Scientist: Which surface does this nanobody cover on its target, the DUF6455 domain-containing protein from Salibaculum? Here are the sequences, each numbered sequentially rather than by an antibody scheme.

Target, possibly one domain of the protein: MTKLGDTREHYWLMLGMARARGVDLGQAMKDGRLSAPDYAEMVTACRSCTQPGACRKLLDSHASLATGPGYCVNQDKLSALAE

Starting nanobody: QVQLVESGGGLVQAGGSLRLSCVVSGSISSTYAMGWYRQAPGKQRELVAAILEFDVTEYVDSVKGRFTISKDNAKKTVYLQMNSLKPEDTADYFCNLWTDSPHEGDVWGQGTQVTVSS

Computed backbone of the complex, before any changes:
Amino acid sequence: MTKLGDTREHYWLMLGMARARGVDLGQAMKDGRLSAPDYAEMVTACRSCTQPGACRKLLDSHASLATGPGYCVNQDKLSALAE
Amino acid sequence: QVQLVESGGGLVQAGGSLRLSCVVSGSISSTYAMGWYRQAPGKQRELVAAILEFDVTEYVDSVKGRFTISKDNAKKTVYLQMNSLKPEDTADYFCNLWTDSPHEGDVWGQGTQVTVSS
Repeated sequence: MTKLGDTREHYWLMLGMARARGVDLGQAMKDGRLSAPDYAEMVTACRSCTQPGACRKLLDSHASLATGPGYCVNQDKLSALAE
Repeated sequence: QVQLVESGGGLVQAGGSLRLSCVVSGSISSTYAMGWYRQAPGKQRELVAAILEFDVTEYVDSVKGRFTISKDNAKKTVYLQMNSLKPEDTADYFCNLWTDSPHEGDVWGQGTQVTVSS
């Protein structure tokens, strides 16, 4: 399967994961730590994830995460932004 | 309470243009994402275009290059500029605001009908 996941669903999952990791994507953009192309890339990367159900369950049960799950394609980006 | 009101639809000949407006009323955050959707008779509602933060946009392939989504934050209005219209673009067009509350994201307006004659 090469189709990307639903844009709205993954928009919310990406924002939820960022929040759980203590990353404010809006503030990162205002601070110049995250560019518009980087933001678009993160959305597309999240849409390529094959485990949205697991991601949703994790975010539903955890308000914060010290590290993201191994399957999260935005893990490295979020870790860099959380520094 | 958030309300969405679509306007700008109508009857247009193939090759023509229309500009749809979605006015958002009520209290919303200063940052928001939203999608324009359409529903042709007998079909499911489908996402046509979305606009995210930093004016990041997505389009369904069939409208890419012909439709442009944009927003005016001062007026709380999101637009869909539709150029080079085709009969297959005939549908009811709806906007849906993607808020930080999933329940508010299920609020739809009445829609605006676009009919493209050949």

Colleague: A mostly helical face. The binder's CDR3 meets target Thr7, Arg8, Tyr11 and Trp12, CDR1 touches Tyr11, and CDR2 spans Tyr11, Met29, Tyr39, Ala40 and Arg47. Every structure and binding verdict here is a computed prediction, not a measurement. Each mutant is compared with the template, the best design so far.

Scientist: What happens with binder substitutions Thr31Ile and Ala33Pro in CDR1, plus Trp98Met and Thr99Pro in CDR3?

Colleague: That mutant scores far below the template, with no reliable predicted pose. Originally Ala33 rests on target Tyr11, and Trp98 covers Thr7, Arg8 and Tyr11. Losing a ring while constraining both loops may be too much, but no substitution can be singled out.

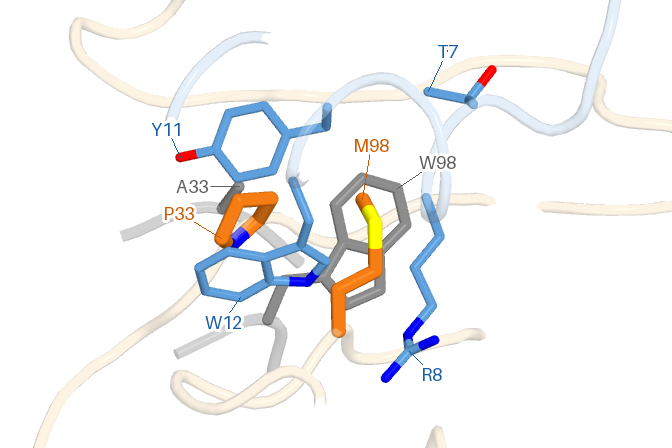
Trp98Met and Ala33Pro near target Thr7, Arg8, Tyr11 and Trp12, with old side chains gray, new ones orange and target residues blue. Here and below, any dashes link polar atoms that lie close in one sampled model; a bond that most other predictions lack is treated as absent in the text.

Scientist: And Leu52Lys, Glu53Gln and Phe54Leu in CDR2, with Asp106Thr in CDR3?

Colleague: It underperforms badly in silico, and its placement is uncertain. The template's Leu52 lies against target Tyr11, Glu53 hydrogen-bonds to Tyr11 and Tyr39, Phe54 touches Met29, and Asp106 pairs with Arg8. Adding charge at a hydrophobic contact or removing the salt bridge could each hurt.

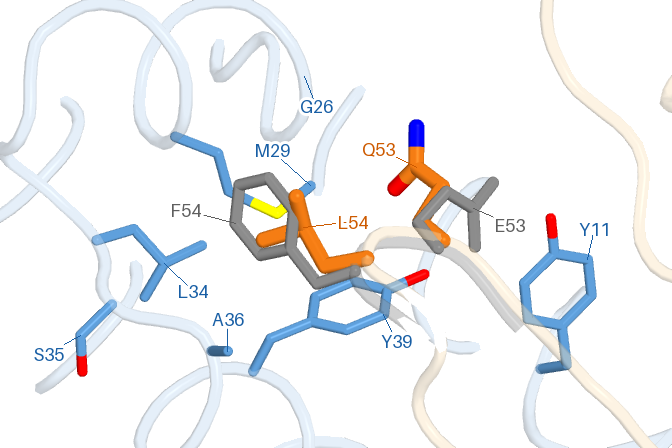
Glu53Gln and Phe54Leu overlaid on the template's pose, near target Tyr11, Met29 and Tyr39.

Scientist: What about Phe54Leu with Thr99Ser, Asp100Gly and Gly105Ile?

Colleague: Binding is much less likely, by the model, which finds no convincing pose. The substitutions trim side chains that touch target Met29 and Trp12. Relocating a glycine might also reshape CDR3.

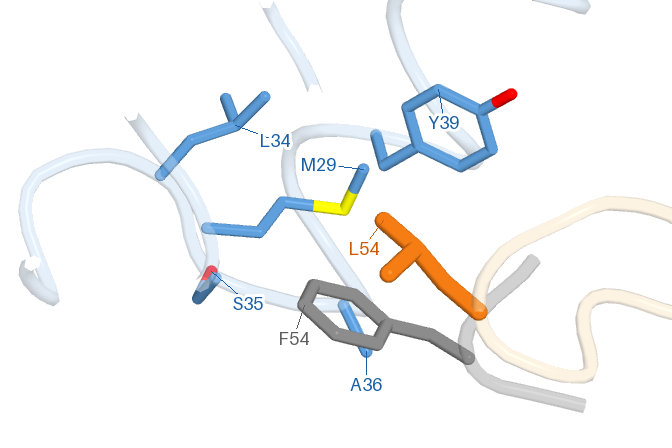
Phe54Leu overlaid on the template's pose, near target Met29, Ala36 and Tyr39.

Scientist: How does Gly105Glu do alone?

Colleague: It scores about level with the template, which stays. Neither residue at this CDR3 position keeps contact with the target, which probably explains the tolerance.

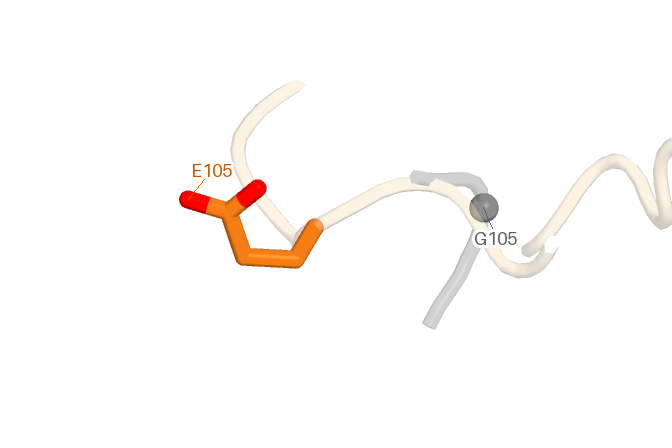
Gly105Glu, with the old binder overlaid on the new pose and no target residue close enough to draw.

Scientist: What does Glu58Tyr do in CDR2?

Colleague: It outperforms the template in silico and replaces it. Glu58 forms a salt bridge with target Arg47. Tyrosine instead lays its ring against Thr7, Ala40 and Val43 and hydrogen-bonds to Thr44 and Arg47. A nonpolar patch with a polar edge seems to suit a ring tipped with a hydroxyl. Nearby, binder Phe54 gains contact with Tyr39, and Val56 with Met29.

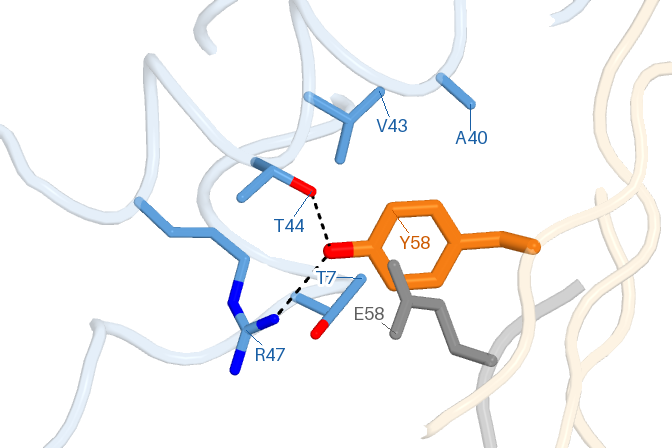
Glu58Tyr among target Thr7, Ala40, Val43, Thr44 and Arg47.

Scientist: And Trp98Phe?

Colleague: That is a poorer predicted binder. Tryptophan reaches target Thr7, Arg8, Tyr11 and Trp12, while phenylalanine keeps only Arg8 and Tyr11. In this setting, the smaller ring apparently covers too little.

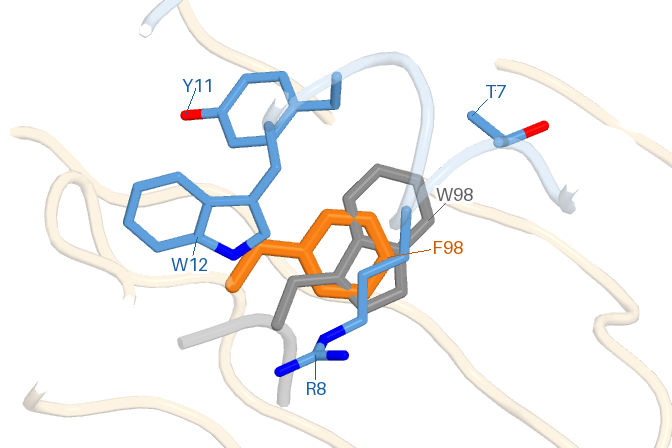
Trp98Phe beside target Thr7, Arg8, Tyr11 and Trp12.

Scientist: Suppose Trp98Phe comes with Tyr32Asp, Phe54Met and Glu104Arg?

Colleague: The combination scores above the template, so all four are carried forward. Phe98 now reaches target Thr7 as well as Arg8 and Tyr11, with a backbone hydrogen bond to Trp12. Met54 lies on Met29 and Lys30, where phenylalanine met Gly26, Met29 and Tyr39, and binder Glu53 gains a hydrogen bond to Tyr39. Asp32 only grazes Trp12, and Arg104 makes no lasting contact. The credit belongs to the group.

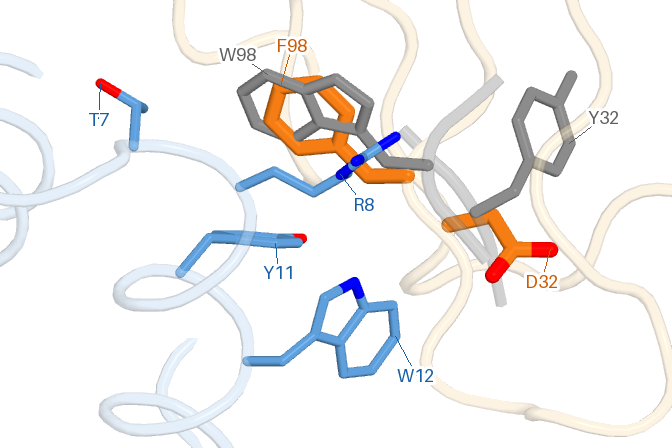
Trp98Phe and Tyr32Asp near target Thr7, Arg8, Tyr11 and Trp12.

Scientist: How do Thr31Asn, Leu52Ile, Tyr58Lys and Asn96Phe fare?

Colleague: They leave a far poorer predicted binder, without a dependable pose. Thr31 and Leu52 both engage target Tyr11 in the template, and Asn96 hydrogen-bonds to Arg8. Phenylalanine's side chain cannot make that bond, and lysine at 58 would replace the ring with a positive charge near Arg47. Either could contribute.

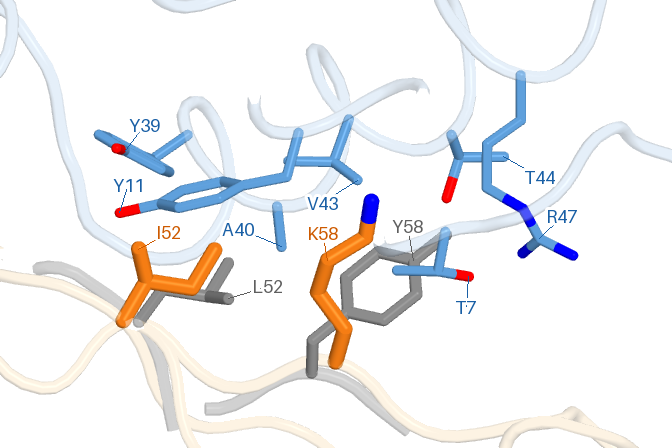
Tyr58Lys and Leu52Ile overlaid on the template's pose, near target Tyr11, Tyr39, Val43 and Arg47.

Scientist: What of Asp32Asn, Val56Ser, Thr99Val and Asp106Ser?

Colleague: This mutant falls far below the template, and the model cannot place it with confidence. Val56 normally sits against target Met29, Ala36 and Tyr39, which a small polar serine may fit poorly. Asp106's salt bridge to Arg8 is also sacrificed. Positions 32 and 99 only brush Trp12.

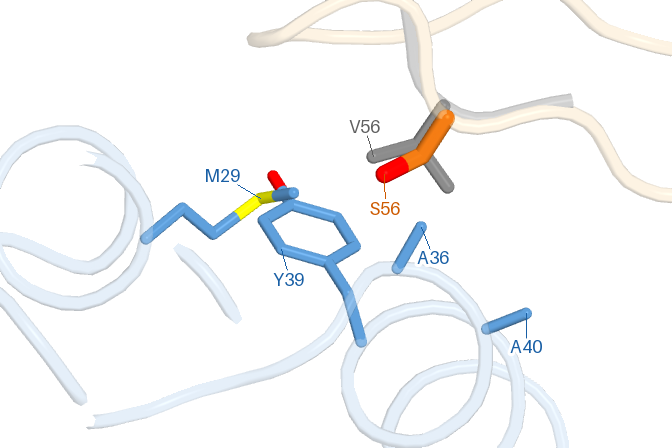
Val56Ser overlaid on the template's pose, near target Met29, Ala36, Tyr39 and Ala40.

Scientist: And Glu53Tyr, Val56Tyr, Phe98Trp and Asp100Asn?

Colleague: It heavily underperforms in silico, and no trustworthy pose emerges. Binder Glu53 and Val56 both adjoin target Tyr39, so new rings at both could crowd it. The residues at 98 and 100, which engage Trp12, change too, leaving the cause open.

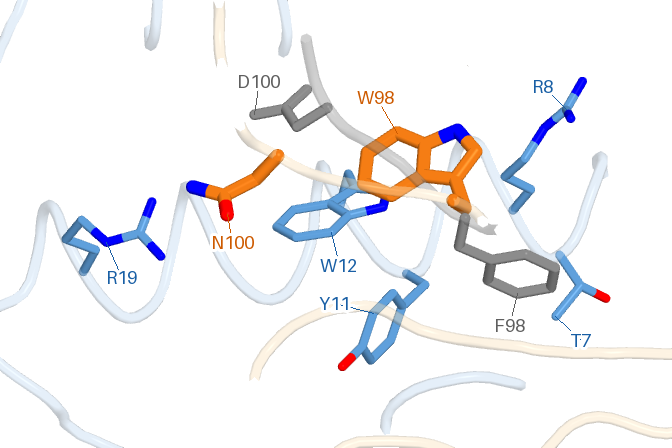
Phe98Trp and Asp100Asn overlaid on the template's pose, near target Arg8, Tyr11, Trp12 and Arg19.

Scientist: What comes of Asp32Ala, Leu52Ile, Tyr58Gly and Asp100Asn?

Colleague: By the model, it is far less likely to bind, with no settled placement. Glycine removes the whole side chain covering target Thr7, Ala40 and Val43. That is a plausible cause, though the binder's contacts with Tyr11, Tyr39 and Trp12 may suffer as well.

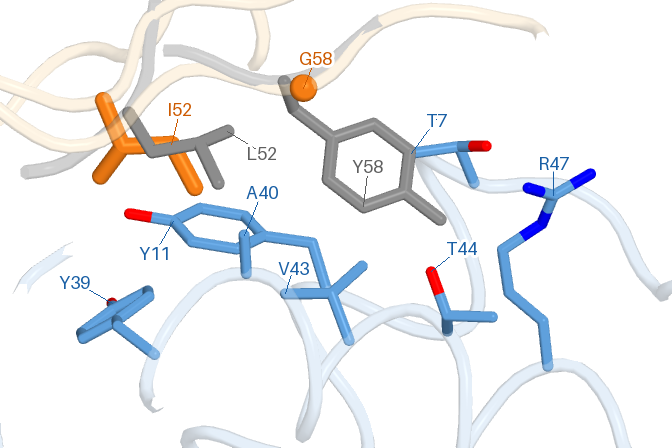
Tyr58Gly and Leu52Ile overlaid on the template's pose, near target Thr7, Tyr11, Tyr39, Ala40 and Val43.

Scientist: What if Met54Phe restores the original residue?

Colleague: The mutant scores below the template. The ring meets target Gly26, Met29 and Tyr39 but gives up Lys30. Binder Glu53 stops packing against Tyr39, and Phe98 loses its backbone bond to Trp12. Flexible methionine may let its neighbours settle more comfortably.

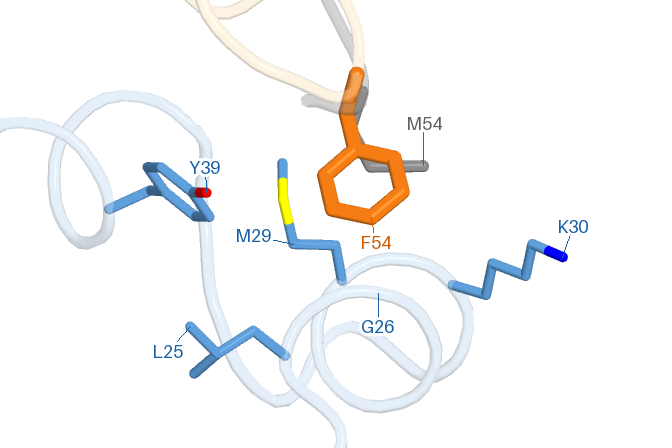
Met54Phe near target Leu25, Gly26, Met29, Lys30 and Tyr39.

Scientist: How about Tyr58Trp?

Colleague: Tryptophan makes a poorer predicted binder. It only skims target Thr7, Thr44 and Arg47, without tyrosine's hydrogen bonds or its contact with Ala40 and Val43. Binder Phe98 also loses Thr7 and its bond to Trp12. The site seems to need tyrosine's shape and hydroxyl more than extra aromatic bulk.

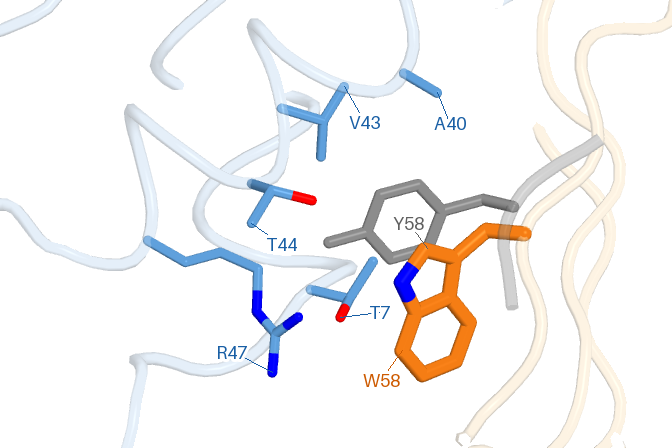
Tyr58Trp beside target Thr7, Ala40, Val43, Thr44 and Arg47.

Scientist: And Asn96Val, at the base of CDR3?

Colleague: It underperforms by a wide margin in silico. Asparagine hydrogen-bonds to target Arg8, whereas valine makes no stable contact. Binder Tyr58 also loses Ala40, Val43 and its bond to Thr44, suggesting that this polar residue helps position the whole nanobody.

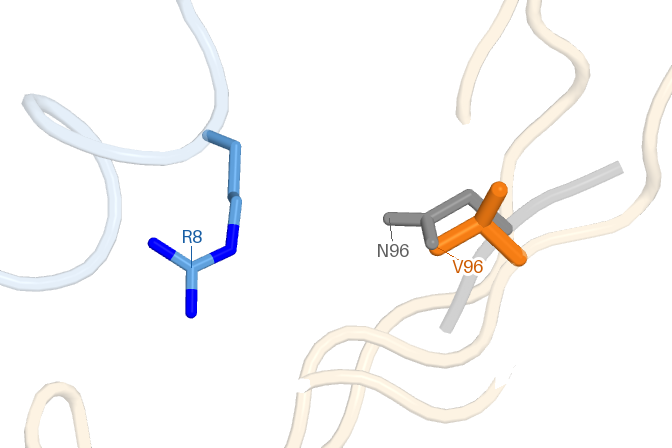
Asn96Val near target Arg8.

Scientist: What does Ala33Pro do by itself?

Colleague: It gives a better predicted binder and becomes the template. Alanine touches target Tyr11, while proline lies against Trp12. Binder Thr31 loses its contacts with both, and Leu52 loses Tyr39, so the contacts alone don't explain the gain. Proline often stacks well on aromatic rings and may steady CDR1. Evidently, appearing in an unsuccessful group doesn't rule a substitution out.

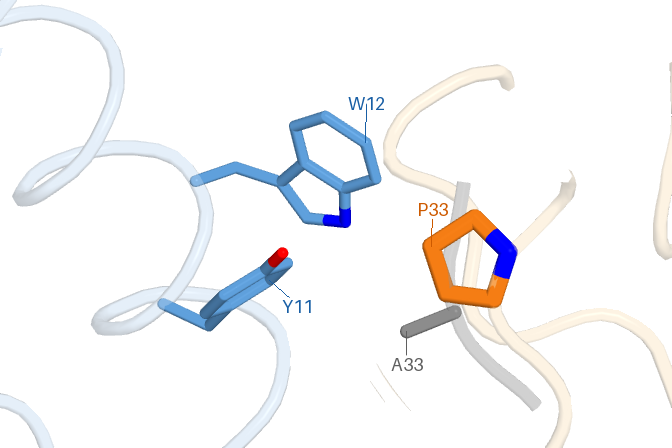
Ala33Pro beside target Tyr11 and Trp12.

Scientist: And Leu52Phe?

Colleague: That scores far below the template. Phenylalanine adds target Tyr39 to leucine's contact with Tyr11, but binder Tyr58 loses Thr7 and Ala40, and Met54 loses Gly26. Despite new contacts from Pro33, Val56 and Thr99, the larger ring may push the rest of CDR2 out of place.

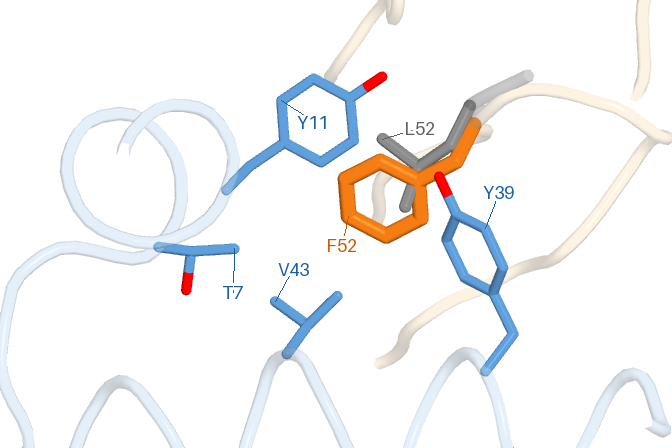
Leu52Phe near target Thr7, Tyr11, Tyr39 and Val43.

Scientist: What about Leu52Phe together with Thr57Gly?

Colleague: The pair outperforms the template in silico, and both are kept. Phe52 again meets target Tyr11 and Tyr39, but Tyr58 retains Thr7 and Ala40, giving up only its packing against Thr44. Position 57 hardly reaches Ala40 before or after. Since Thr57Gly is the only difference from the previous mutant, it accounts for the reversal, perhaps by letting the loop accommodate the ring. Its effect alone is unknown.

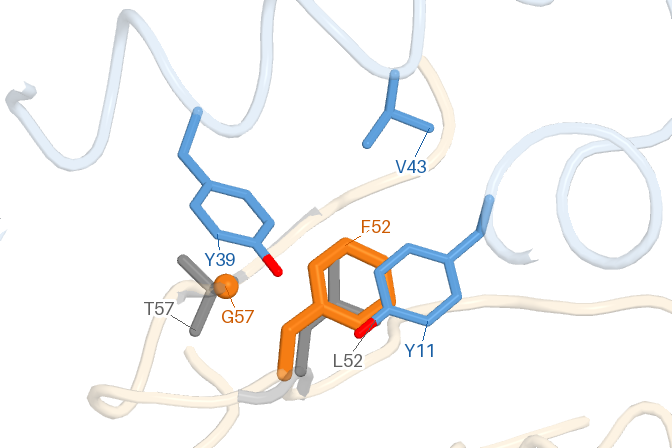
Leu52Phe and Thr57Gly near target Tyr11, Tyr39 and Val43.

Scientist: How do Phe52Leu, Met54Phe, Phe98Trp and Thr99Val compare?

Colleague: The model makes that mutant much less likely to bind. Leu52 still touches target Tyr11 and Tyr39, Phe54 trades Lys30 for Leu25 and Tyr39, and Val99's backbone and Asn96 gain bonds to Arg8. However, Trp98 lacks the backbone bond to Trp12, and binder Glu53 loses Tyr39. Those losses echo Met54Phe alone, although the blame here cannot be divided.

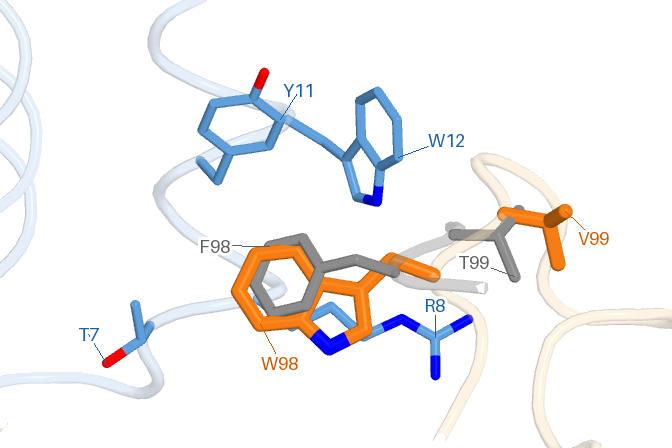
Phe98Trp and Thr99Val near target Thr7, Arg8, Tyr11 and Trp12.

Scientist: So which design comes out best?

Colleague: The one carrying Tyr32Asp, Ala33Pro, Leu52Phe, Phe54Met, Thr57Gly, Glu58Tyr, Trp98Phe and Glu104Arg. It is a far better predicted binder than the starting nanobody, with a confidently modelled interface.

Its sequence is: QVQLVESGGGLVQAGGSLRLSCVVSGSISSTDPMGWYRQAPGKQRELVAAIFEMDVGYYVDSVKGRFTISKDNAKKTVYLQMNSLKPEDTADYFCNLFTDSPHRGDVWGQGTQVTVSS

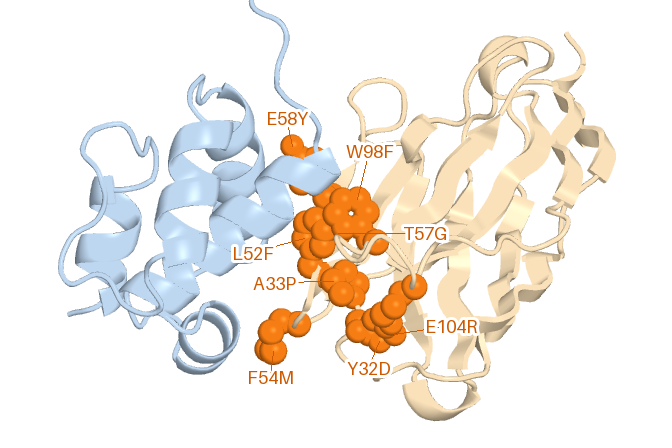
The whole final complex, with the target pale blue, the binder pale orange and side chains that differ from the start as orange spheres.

Scientist: What does this target want from a binder?

Colleague: The predictions favor close-fitting rings around its aromatic residues. Binder Pro33 lies on target Tyr11 and Trp12, and Phe52, provided Gly57 accompanies it, meets Tyr11 and Tyr39. Phe98 covers Thr7, Arg8 and Tyr11, though it is favored only with its companion substitutions. Position 58 calls for tyrosine, to cover Thr7, Ala40 and Val43 while bonding to Thr44 and Arg47.

Around target Met29, they favor flexible methionine at binder position 54, with compact Val56 alongside. Asn96 is worth keeping, although its bond to Arg8 is absent from the final model. Glu53 bonds to Tyr39, despite a like charge nearby on target Asp24, and Asp100 rests on Trp12, but neither is varied alone.

In these backgrounds, the predictions argue against tryptophan at 58, valine at 96, a return to phenylalanine at 54, and enlarging 52 while Thr57 remains. On this surface, a side chain's new contacts seem to help only when the surrounding loops can accommodate it.